# Mutating an antibody Fv against a bacterial metal-binding protein

The target was a metal-binding protein from Pseudomonadota, possibly a single domain of it.

Target sequence: MSRNRLIKCLSGGLLAAYSLSALAAPTIDVHSDPNCGCCSDWVAHLEEAGFDVNHHRDGDVRAIKMANGVSPELASCHTALVDGYVIEGHVPASDIKRLLEERPDVVGLTVPGMPHGSPGMETGRVDDYAVLSWTRNDSPPAIFSEYTQ

Starting Fv: VH: DVQLQESGPSLVKPSQTLSLTCSVTGDFNRNEAWSWIRKFPGNRLEYMGYVYDEDDTKYNPSLKSRISITRDTSKNQYYLDLNSVTTEDTATYYCANDGLEYWGQGTLVTVSA VL: DIVLTQSPATLSVTPGNSVSLSCRASQSINKFLHWYQQKSHESPRLLIKYGRLKQSGIPSRFRGRGRGTRFRLSINSVETEDFGMYFCQQWYKQPRTFGGGTKLEIK

The site combined a partly helical region, including V61, R62, P72 and E73, with strands and loops between R125 and T148. Binder residues carry H: for the heavy chain or L: for the light chain, and target residues have no prefix. Numbering is sequential along each chain and follows no antibody scheme. Every structure and binding effect described here was predicted by computation, and none was measured.

## Round 1: L:L53Y

With L:L53Y in CDR-L2, predicted affinity fell far below that of the starting design, the first baseline. The leucine had rested against D128, Y129 and A130, where a target loop enters a strand. The variant could not be placed reliably, so its contacts were unknown. The larger aromatic side chain may have fitted poorly where leucine's shape suited, and the mutation was dropped.

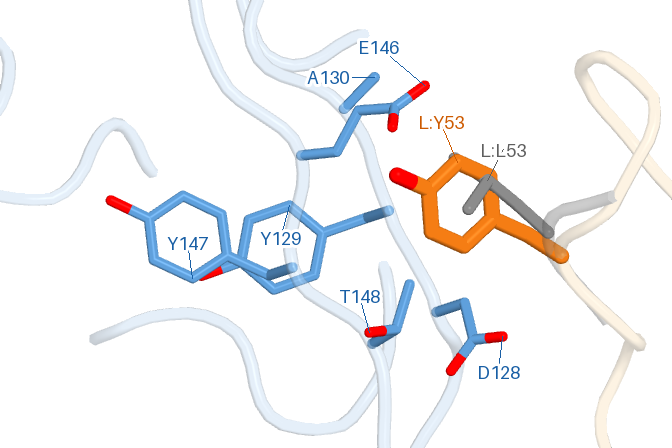
L:L53Y overlaid on the baseline pose near D128, Y129 and A130, with the old side chain gray, the new one orange and target residues blue. Dashes in these pictures mark polar contacts in a single prediction; a bond that most other predictions lack is treated as absent in the text.

## Round 2: L:Y50S

L:Y50S, also in CDR-L2, gave a large predicted loss and was not kept. The tyrosine had covered A130 and L132, a nonpolar patch on a target strand. No dependable pose emerged for serine, which was probably too small and polar to replace the ring.

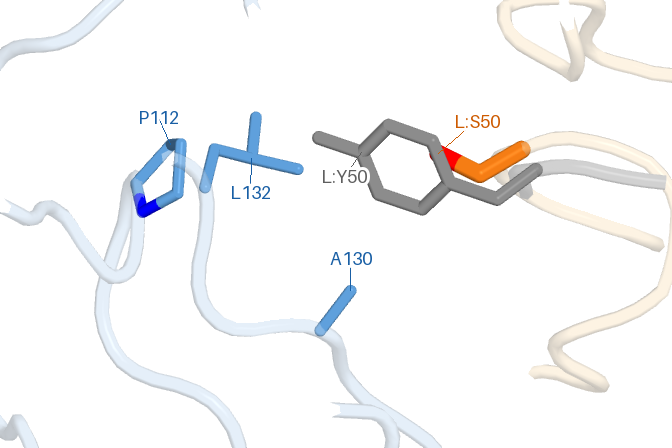
L:Y50S with target residues P112, A130 and L132.

## Round 3: L:R52T

Predicted binding was essentially unchanged by L:R52T in CDR-L2. Arginine had formed a salt bridge with E146, whereas threonine only grazed D128 and E146. A new salt bridge appeared between H:D1 and R125. That may have compensated, or the arginine may have been dispensable because L:K31 also paired with E146. The baseline stayed as it was.

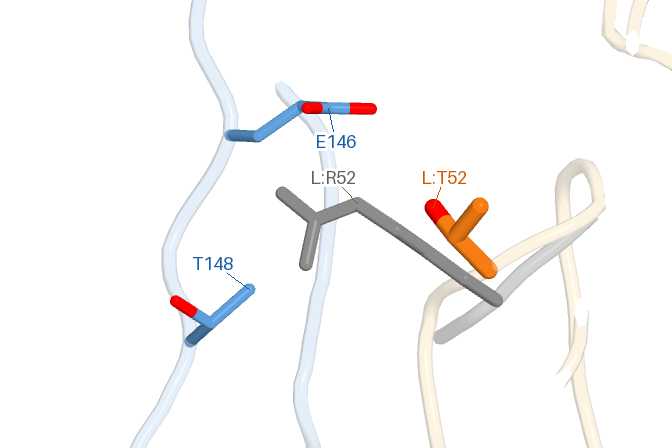
L:R52T beside target residues E146 and T148.

## Round 4: L:Q55N

Shortening a CDR-L2 side chain with L:Q55N made predicted binding much weaker. Glutamine had only brushed D127 and D128, and the variant's placement was uncertain. Such light contacts did not explain so large an effect from one methylene group. Glutamine was retained.

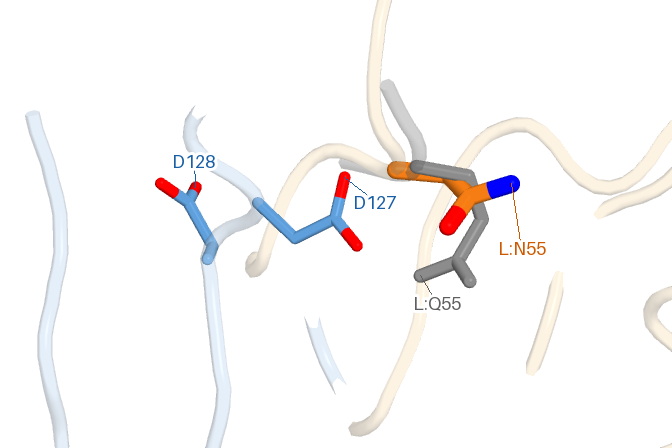
L:Q55N near target residues D127 and D128.

## Round 5: L:L53V

L:L53V lowered predicted affinity sharply and was discarded. No trustworthy pose showed whether valine could preserve leucine's packing along D128, Y129 and A130. With both a larger and a smaller replacement faring badly, the position seemed to need leucine's particular reach and shape, beyond hydrophobicity alone.

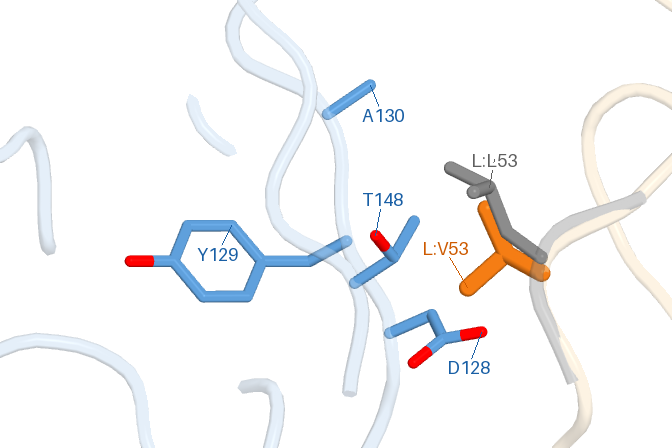
L:L53V overlaid on the baseline pose, with target residues D128, Y129 and A130.

## Round 6: H:Y50T

In CDR-H2, H:Y50T brought a large predicted loss. Tyrosine had lain against P72 in the helical part of the site, and the threonine variant had no well-defined binding mode. Aromatic faces pack well on proline rings, and a short branched side chain probably could not supply that surface. The tyrosine stayed.

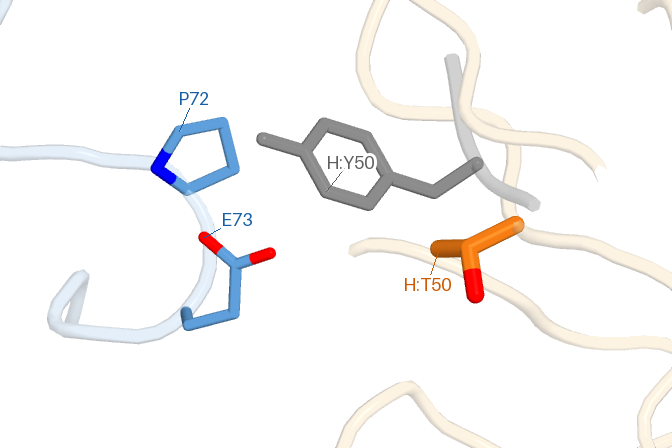
H:Y50T with target residues P72 and E73.

## Round 7: L:S56D

Predicted binding was far weaker with L:S56D in CDR-L2, so the baseline held. Serine had nestled against the R125–D127 loop, hydrogen-bonding to R125 and D127, with a further bond from its backbone to D127. The variant gave no reliable pose. Aspartate's side chain normally cannot donate a hydrogen bond, and it may have upset this arrangement while bringing negative charge near D127.

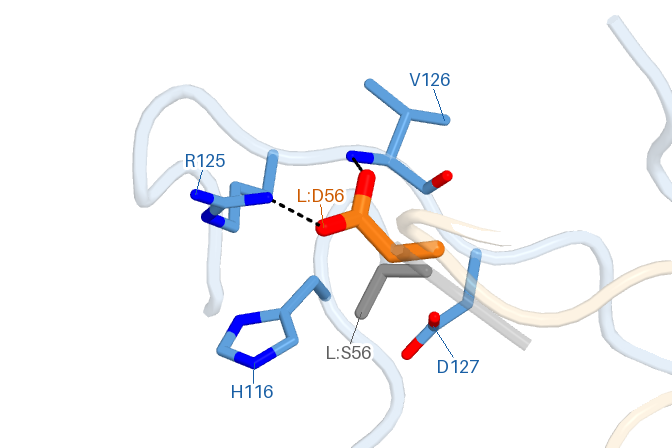
L:S56D alongside target residues H116, R125, V126 and D127.

## Round 8: L:Y92K

The CDR-L3 mutation L:Y92K caused a steep fall in predicted affinity and was set aside. Tyrosine had packed against P140 in a target loop, while lysine's contacts could not be established. A flexible, charged side chain was plausibly a poor substitute for a flat ring against proline.

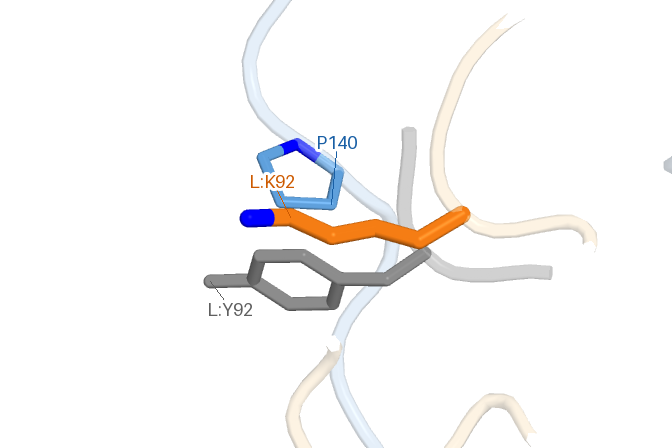
L:Y92K next to target residue P140.

## Round 9: L:S56K

L:S56K produced a large predicted loss, and serine remained. The complex was too uncertain to show what replaced serine's hydrogen bonds to R125 and D127. Since opposite charges had fared alike, the sign of the charge was unlikely to be the whole explanation. Close fit and hydrogen-bond geometry seemed more important.

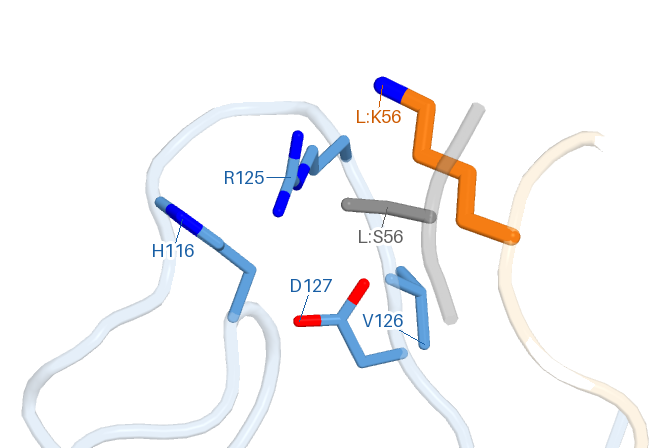
L:S56K with target residues H116, R125, V126 and D127.

## Round 10: H:N29E

With H:N29E in CDR-H1, predicted binding became much weaker. Asparagine had made only glancing contact with S76 and C77, and the glutamate variant could not be positioned with confidence. Added length or charge might have been responsible, but the contacts did not settle the cause. The starting design remained the baseline.

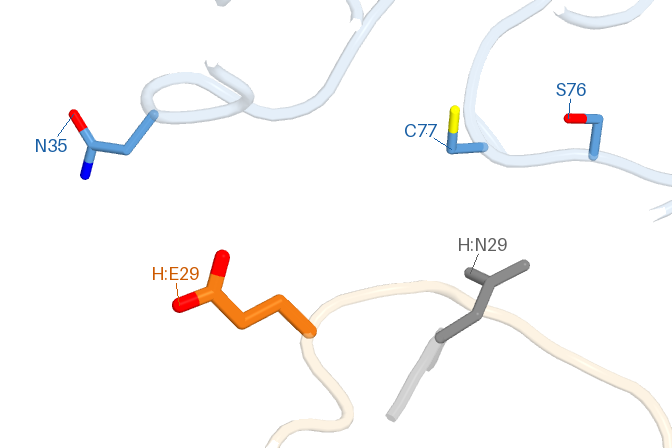
H:N29E overlaid on the baseline pose near target residues N35, S76 and C77.

## Round 11: H:A33P

H:A33P in CDR-H1 gave a large predicted gain and became the new baseline. Proline sat against P72, as alanine had, and the new contacts arose elsewhere. The backbone of H:R30 formed a hydrogen bond to R62, and H:Y50 gained both packing and a hydrogen bond with E73. Proline restricts the backbone and adds nonpolar surface, so it may have held the loop in a shape that helped nearby residues engage.

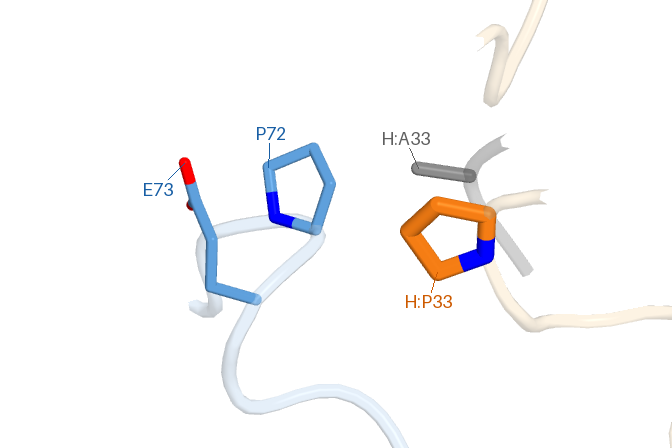
H:A33P with target residues P72 and E73.

## Round 12: H:D56N

Predicted affinity rose when H:D56N in CDR-H2 was added, and the mutation was carried forward with H:A33P. Aspartate had skimmed P72, and asparagine lay just as lightly against M66 and P72. Across the interface, L:F32 regained the packing on I143 seen in the starting design, and L:Y50 also reached I143. Removing a negative charge in the neighborhood of E73 may have helped, although the faint local contacts offered no clear explanation.

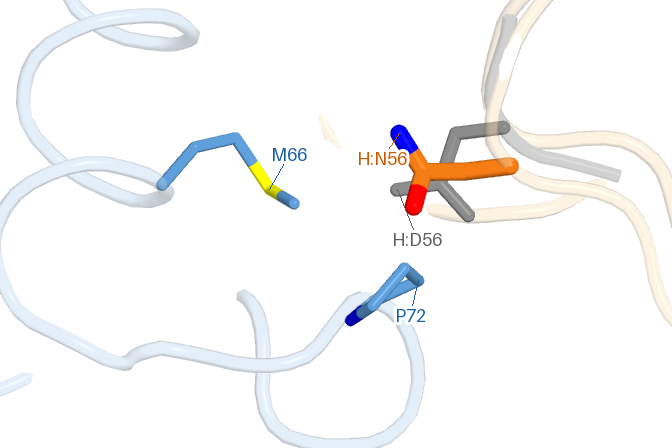
H:D56N near target residues M66 and P72.

## Round 13: H:D98H + H:G99L

The CDR-H3 pair H:D98H + H:G99L made predicted binding stronger, and both mutations joined the baseline. In the preceding baseline, aspartate had made only marginal contact with P72 and E73, and glycine had no consistent partner. Histidine now packed against E73 and leucine against P112, while L:Y50 lost its contact with I143. Removing an acid near E73 and covering a nonpolar proline were both plausible benefits, but neither mutation was tested alone, so neither could be credited.

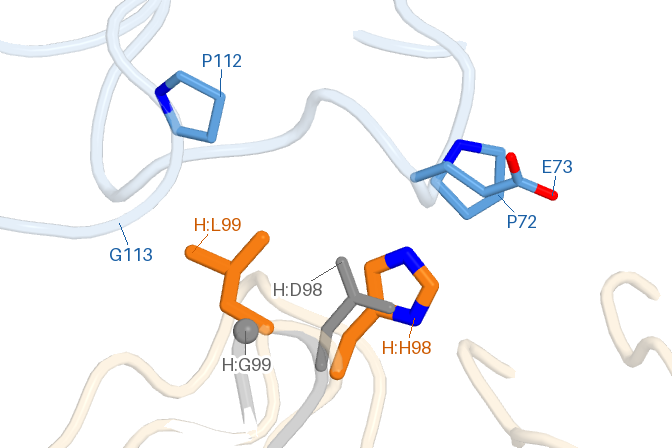
H:D98H + H:G99L among target residues P72, E73, P112 and G113.

## Round 14: L:Q55K + L:S56H

Together, L:Q55K + L:S56H in CDR-L2 left predicted affinity about level, and the pair was not adopted. Where glutamine had scarcely reached D127 and D128, lysine packed against D127 and formed a salt bridge with it. Histidine kept serine's packing along R125–D127 and its hydrogen bonds to D127, and also reached H116. Elsewhere, L:K93 came to rest on P140.

The added contacts thus brought no net predicted gain. Preserved bonding to D127 may explain why histidine was tolerated at L:S56 when aspartate and lysine were not, although compensation by L:Q55K could not be excluded.

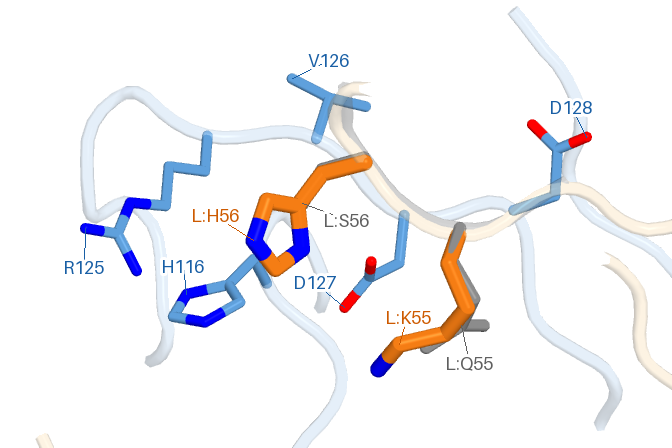
L:Q55K + L:S56H with target residues H116, R125, V126, D127 and D128.

## The best design

The best design came from round 13 and carried H:A33P + H:D56N + H:D98H + H:G99L. Its predicted binding was far stronger than the starting design's, and its interface was modelled with confidence.

Final Fv: VH: DVQLQESGPSLVKPSQTLSLTCSVTGDFNRNEPWSWIRKFPGNRLEYMGYVYDEDNTKYNPSLKSRISITRDTSKNQYYLDLNSVTTEDTATYYCANHLLEYWGQGTLVTVSA VL: DIVLTQSPATLSVTPGNSVSLSCRASQSINKFLHWYQQKSHESPRLLIKYGRLKQSGIPSRFRGRGRGTRFRLSINSVETEDFGMYFCQQWYKQPRTFGGGTKLEIK

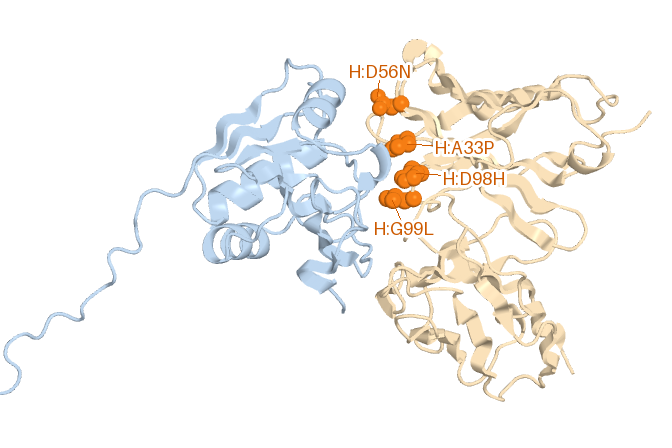
The whole final complex, with the target pale blue, the binder pale orange and the side chains that differ from the start as orange spheres.

## What the predictions favored

The predictions favored rings and nonpolar side chains over the target's prolines: H:P33, H:Y50 and H:Y52 on P72, and L:Y92 on P140. H:L99 on P112 and H:H98 on E73 were favored as a pair. Around E73, the preference appeared to be for neutral or positive partners. In the final model, H:K58 and L:R96 formed salt bridges with it, H:Y50 and L:Q94 supplied hydrogen bonds, and H:N56 and H:H98 had replaced aspartates.

On the strand side, the predictions favored an aromatic L:Y50 over A130 and L132, leucine at L:L53, and a side chain at L:S56 able to keep the hydrogen bonding to D127. L:F32 and the backbone of L:K54 added contacts that were not tested, while the L:R52 salt bridge appeared dispensable.

The predictions argued against replacing the tested tyrosines with small or charged residues, resizing L:L53, or placing a charge at L:S56. They also disfavored L:Q55N and H:N29E, so light contact with the target did not make a position safe to mutate.